Side-chain replacements in a nanobody against an HI0074 family subunit

A largely helical surface that mixes acidic and basic side chains with small hydrophobic ones poses two problems: a binder must pair the charges and also fit closely over the nonpolar stretches. Such is this site on the HI0074 family nucleotidyltransferase substrate-binding subunit from Rhodothermus marinus. All structures and outcomes here are computed predictions, not experimental measurements.

Target sequence: MELNRVQERLAVARRAVRTLQAVLQVQPVTDIVRDAAIQRFEYSFETTWKAAQHFLRVFEAIEAASPRQVIRAAFQAGLLDEPEARQALAMLQDRNMTVHTYNEALARTLFARLQDYAALMDRWLQRMETRLNTSFL

Starting nanobody: QVQLQESGGGLVQAGGSLRLSCAASGSTSNIYRMGWYRQAPGKQRELVAVITPRRTFYADSVKGRFTISRDNAKNTVYLQMDSLRPEDTAVYYCNAVDGTLKLEAYWGQGTQVTVSS

Numbering runs sequentially along each chain, without an antibody scheme. Initially, the binder's R33 and framework Y37 engage the target's acidic D31, with R33 also reaching D35. CDR2 meets the target's E42, while CDR3 lies along its T19, I32, V33, A36 and R40. Each step alters the current lead, initially the starting nanobody, and is compared with it.

The first step, R54K in CDR2, has an essentially neutral predicted effect. Arginine rests against the target's E42 and forms a salt bridge with it, but also sits near the like-charged R95. Lysine keeps only the salt bridge, suggesting that either positive side chain can serve. The replacement is not kept.

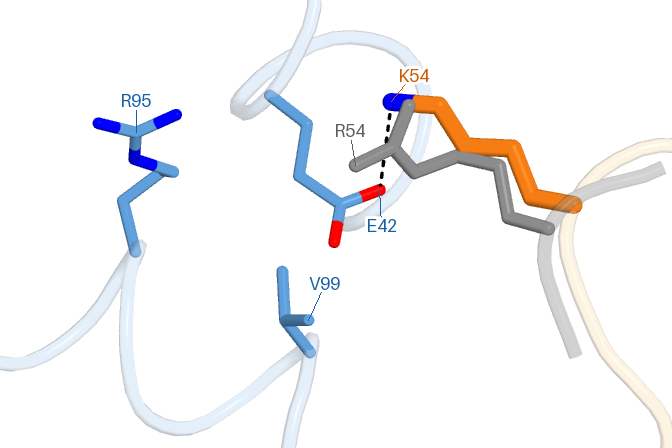
R54K beside target E42, R95 and V99, with the old side chain gray, the new one orange and target residues blue. The close-ups each come from a single predicted structure, whose polar contacts are dashed; only those that persist from model to model count as bonds in the text.

F57T+G99I+L101Y is expected to hurt. Beforehand, F57 in CDR2 lies against the target's N103 and E104, while in CDR3, G99 grazes the target's R40 and L101 covers its T19. The variant cannot be placed reliably, and no single replacement can be blamed. All three are dropped.

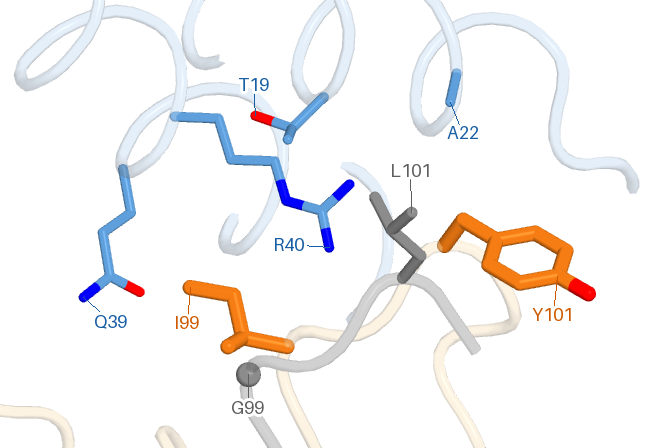
L101Y and G99I with target T19, A22, Q39 and R40.

For L103F in CDR3, the predicted effect is negative. Leucine fits against the target's V33 and A36, whereas the phenylalanine variant has no dependable binding geometry. A rigid ring may suit this small hydrophobic patch poorly, and leucine stays.

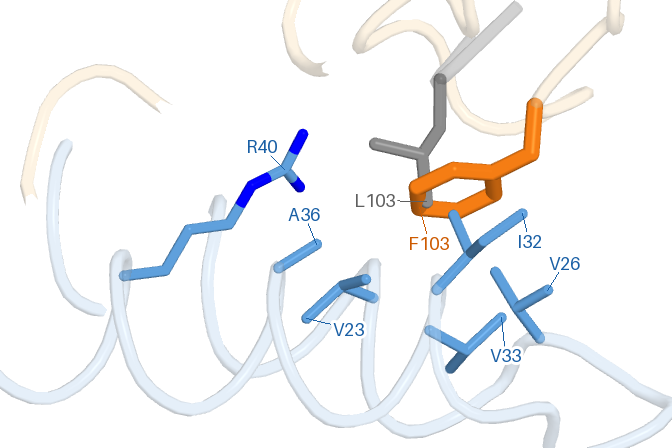
L103F among target V23, V26, I32, V33, A36 and R40.

Y32F in CDR1 is expected to hurt. Tyrosine leans on the target's Q39, and removing just its hydroxyl leaves the modelled complex uncertain. A polar group on the ring may matter beside this glutamine, although the tyrosine shows no hydrogen bond to it. The lead is unchanged.

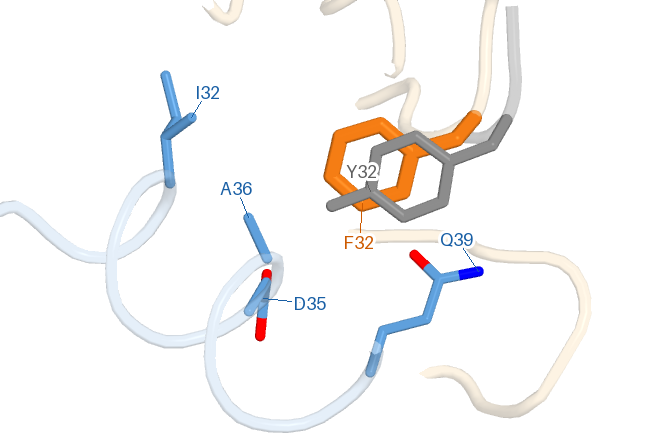
Y32F with target I32, D35, A36 and Q39.

T100S in CDR3 has a positive predicted effect. Both residues make a backbone hydrogen bond to the target's R40, so the differences lie elsewhere. The binder's L101 gains contact with the target's A22 and a backbone hydrogen bond to R40, and the binder's K102 reaches V26, while F57 loosens from the target's N103. The loop may settle differently around serine. This variant becomes the current lead.

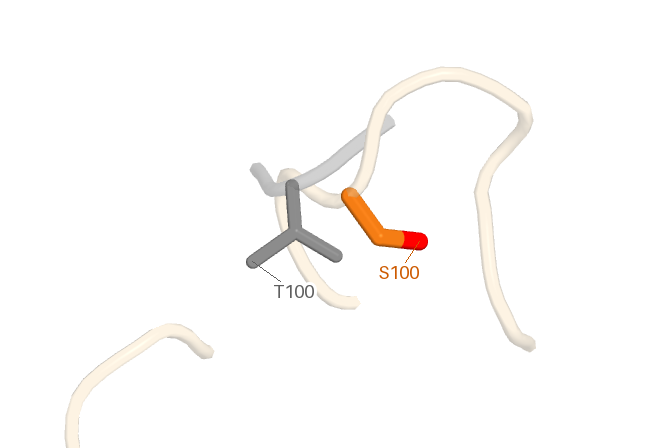
T100S, with no target residue near enough to be drawn.

Y32L is expected to hurt considerably. The ring that meets the target's Q39 gives way to a branched hydrocarbon, and no reliable complex emerges. Leucine offers neither a flat face nor a polar group, which may explain the loss. Tyrosine is retained.

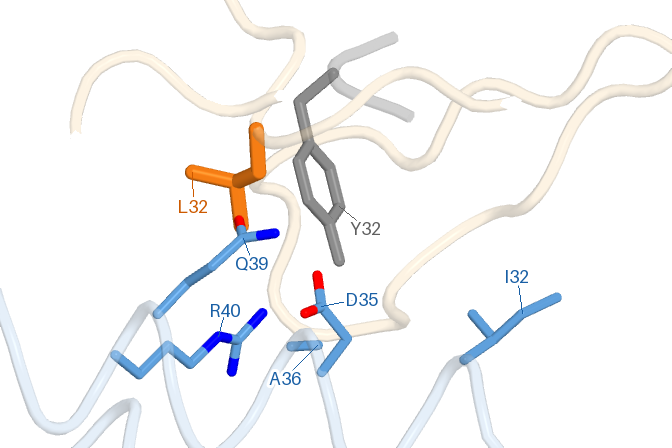
Y32L near target I32, D35, A36, Q39 and R40.

With S100K, the prediction hardly moves. Lysine preserves serine's backbone hydrogen bond to the target's R40, consistent with a position that binds through its main chain and has room for a long side chain. Serine remains.

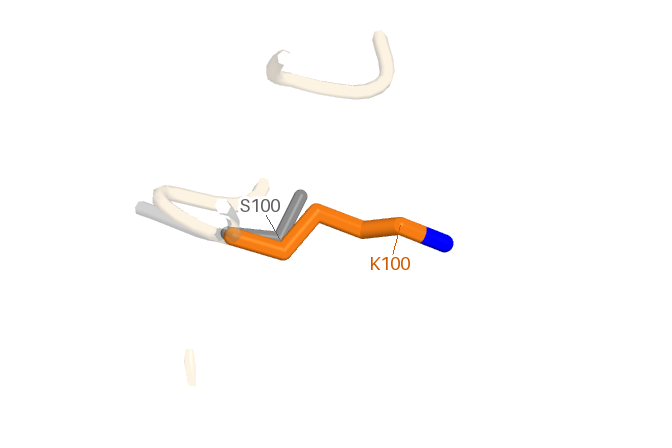
S100K, shown without target residues because none is close enough.

The predicted effect of Y32N+R55G+F57W is strongly negative. In the lead, Y32 contacts the target's Q39 and F57 only brushes its Y102 and N103. R55, in CDR2, forms a salt bridge with the target's E42, hydrogen-bonds to the T98 backbone and lies against Y102. Glycine cannot supply those side-chain interactions, but the variant's placement is uncertain and the replacements cannot be separated. None is kept.

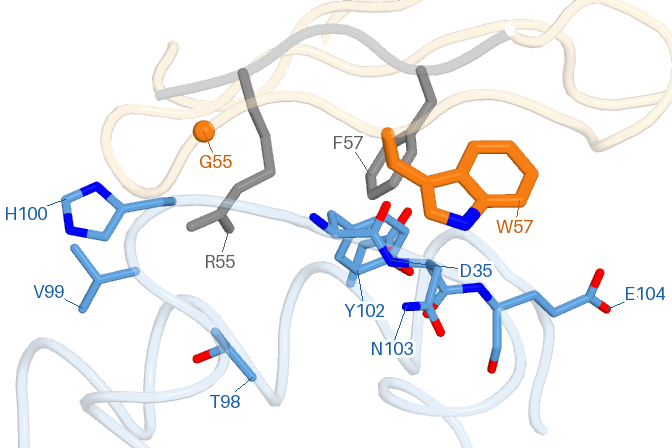
F57W and R55G with target D35, T98, Y102, N103 and E104.

Y32H is expected to help. Histidine gives up tyrosine's contact with the target's Q39 and forms no persistent contact of its own, while the neighbouring R33 fits more closely against the target's D35. These contacts do not readily explain the gain. H32 is carried into the current lead.

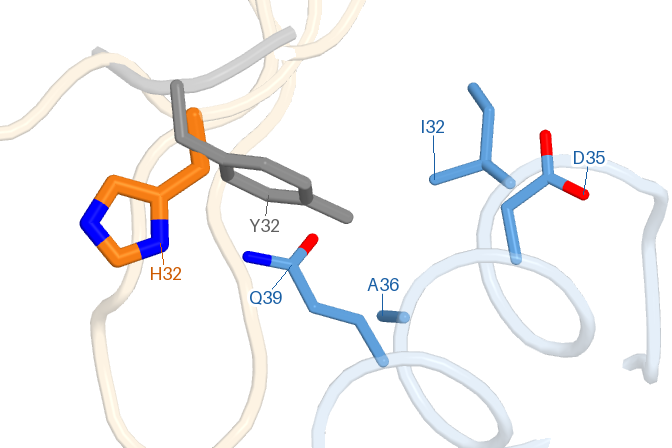
Y32H alongside target I32, D35, A36 and Q39.

G99T has a large negative predicted effect. In the current lead, glycine's backbone hydrogen-bonds to the target's R40, which threonine merely skims. F57 picks up the target's E104, but L101 and K102 lose the contacts that arrived with S100. Branching next to the backbone may distort CDR3, and the replacement is discarded.

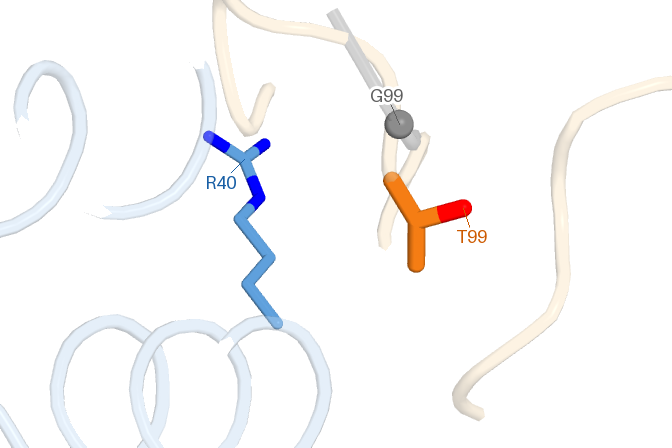
G99T next to target R40.

H32W+R54K+G99W is expected to help greatly. Where histidine had no lasting contact, W32 spreads over the target's D35, A36 and Q39 and hydrogen-bonds to Q39. W99 trades glycine's backbone hydrogen bond for side-chain contact with A36, Q39 and R40. K54 rests on Q39 instead of E42, keeping the E42 salt bridge and still lying near R95. The binder's R33 fits less closely on D35, and its L103 leaves the target's V33.

Broad indole rings plausibly cover this stretch of helix well, and R54K alone was neutral earlier, but the gain belongs to the combination. All three replacements enter the current lead.

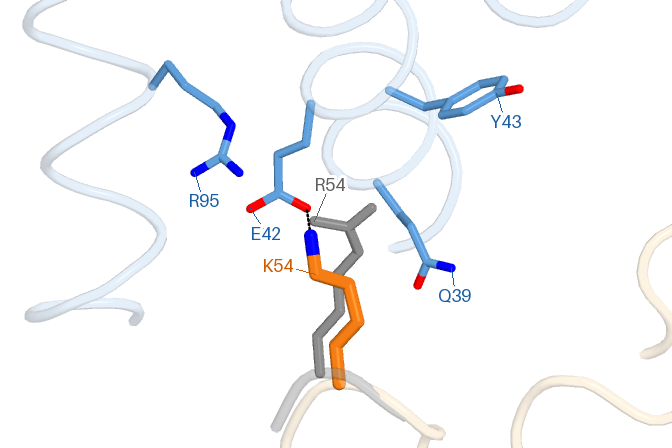
R54K with target Q39, E42, Y43 and R95.

For W99I, the predicted effect is sharply negative. Isoleucine recovers the backbone hydrogen bond to the target's R40 but loses tryptophan's coverage of A36, Q39 and R40. W32 also loses its hydrogen bond to Q39, K54 its contact with Q39, and L101 its contact with A22, although R33 and L103 regain their earlier contacts. The indole seems to support its neighbours in a way isoleucine cannot, so W99 stays.

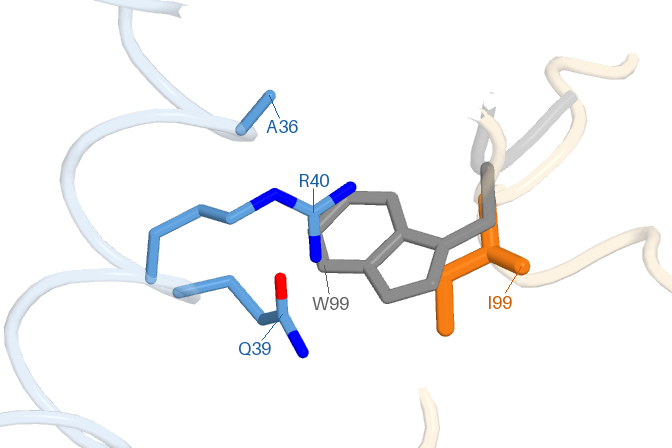
W99I against target A36, Q39 and R40.

T52S in CDR2 is expected to make little difference. Threonine only just reaches the target's Q39, whereas serine hydrogen-bonds to it, and R55 gains a salt bridge with D35. However, R55 loses its bond to the T98 backbone and W99 its contact with Q39. Gains and losses may cancel, and threonine is kept.

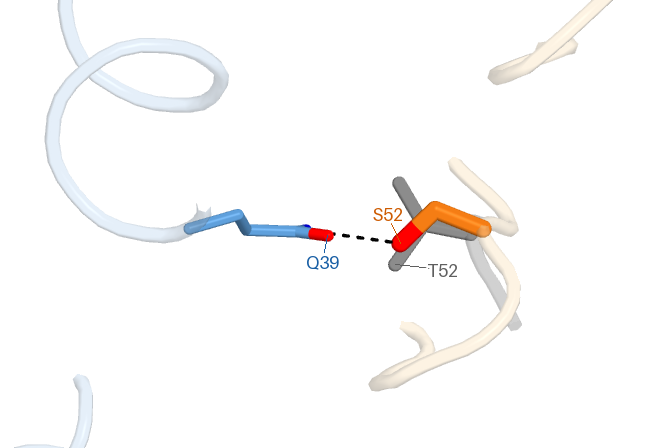
T52S beside target Q39.

L103N is expected to hurt badly. Leucine now nestles against the target's V23 and A36, while asparagine makes only glancing contact with the area. R33 moves closer to D35, but W32 loses its hydrogen bond to Q39, K54 slips from Q39 and W99 from A36. A polar amide is probably a poor match for this nonpolar patch. The lead stands.

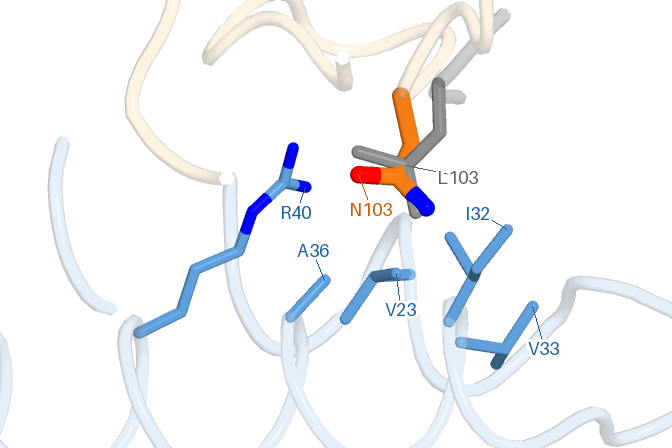
L103N among target V23, I32, V33, A36 and R40.

W32L+R55I+W99T carries a strongly negative predicted effect. It removes both indoles around the target's A36 and Q39, together with the arginine that engages its E42, T98 and Y102. No trustworthy arrangement results, and the loss cannot be apportioned. The set is dropped.

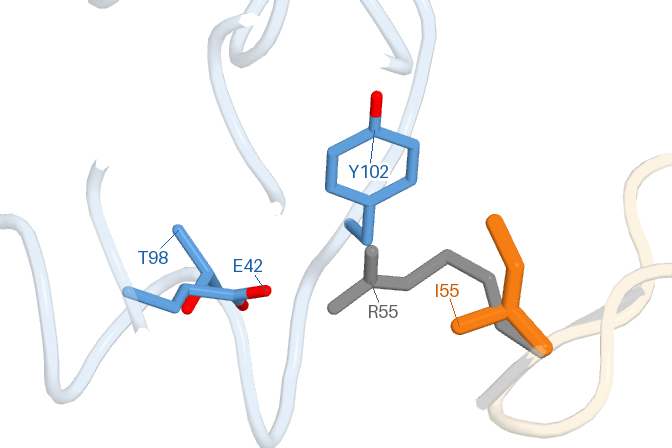
R55I with target E42, T98 and Y102, the variant laid onto the earlier design's pose.

V97Y in CDR3 is expected to hurt severely. Valine makes a compact hydrophobic contact with the target's I32, and with tyrosine the binder's position becomes uncertain. The ring may be too large for the space, and valine remains.

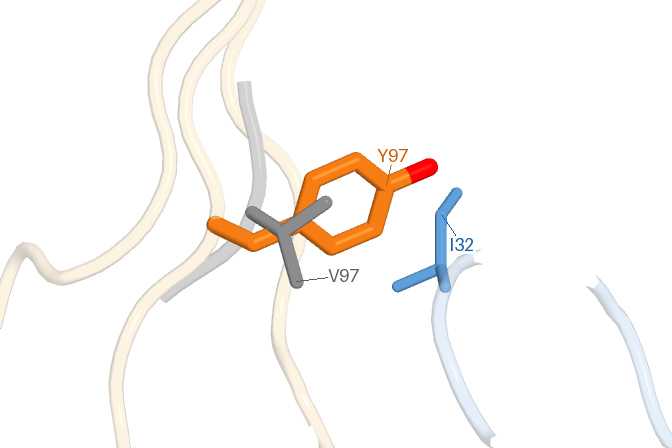
V97Y facing target I32.

The predicted effect of L101P is negative. Proline keeps the backbone hydrogen bond to the target's R40, and W99 gains one, but leucine's contacts with T19 and A22 disappear. Proline probably lacks the reach to cover them, so it is not adopted.

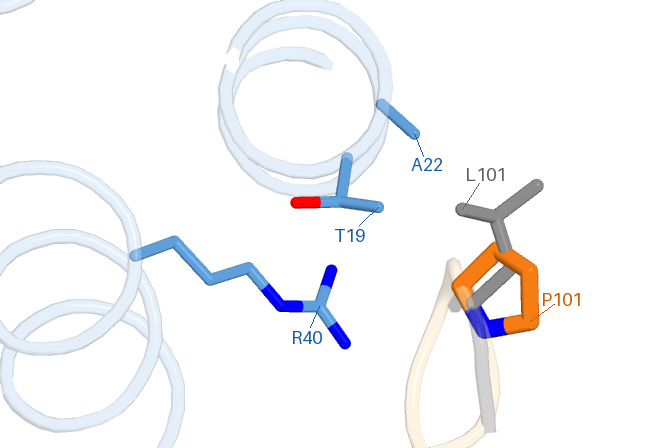
L101P with target T19, A22 and R40.

The best design overall carries Y32W+R54K+G99W+T100S relative to the start. Its predicted binding is far better, and its interface is modelled with confidence.

Final nanobody: QVQLQESGGGLVQAGGSLRLSCAASGSTSNIWRMGWYRQAPGKQRELVAVITPKRTFYADSVKGRFTISRDNAKNTVYLQMDSLRPEDTAVYYCNAVDWSLKLEAYWGQGTQVTVSS

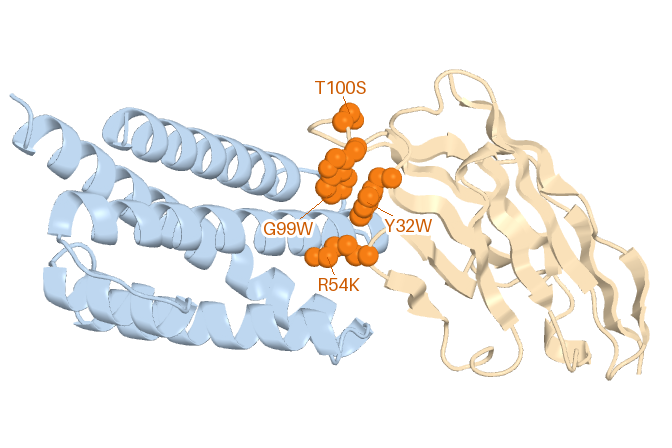
The whole final complex, target pale blue and binder pale orange, with side chains that differ from the start as orange spheres.

Against this target, the predictions favor broad aromatic coverage around its A36 and Q39, supplied by the binder's W32 and W99, with a hydrogen bond to Q39. They favor a CDR3 backbone that engages the target's R40, with serine or lysine at binder position 100. Aliphatic side chains suit the nonpolar patches: the binder's V97 on I32, L101 on T19 and A22, and L103 on V23 and A36. The target's acids are met by the binder's R33 at D31 and D35, and by R55 and either lysine or arginine at 54 near E42, although R33 is never varied and R55 never alone.

The predictions disfavor purely nonpolar phenylalanine or leucine at binder position 32, beta-branched residues at 99, tyrosine at 97, proline at 101, and phenylalanine or asparagine at 103. An added hydrogen bond need not help when neighbouring contacts are lost with it.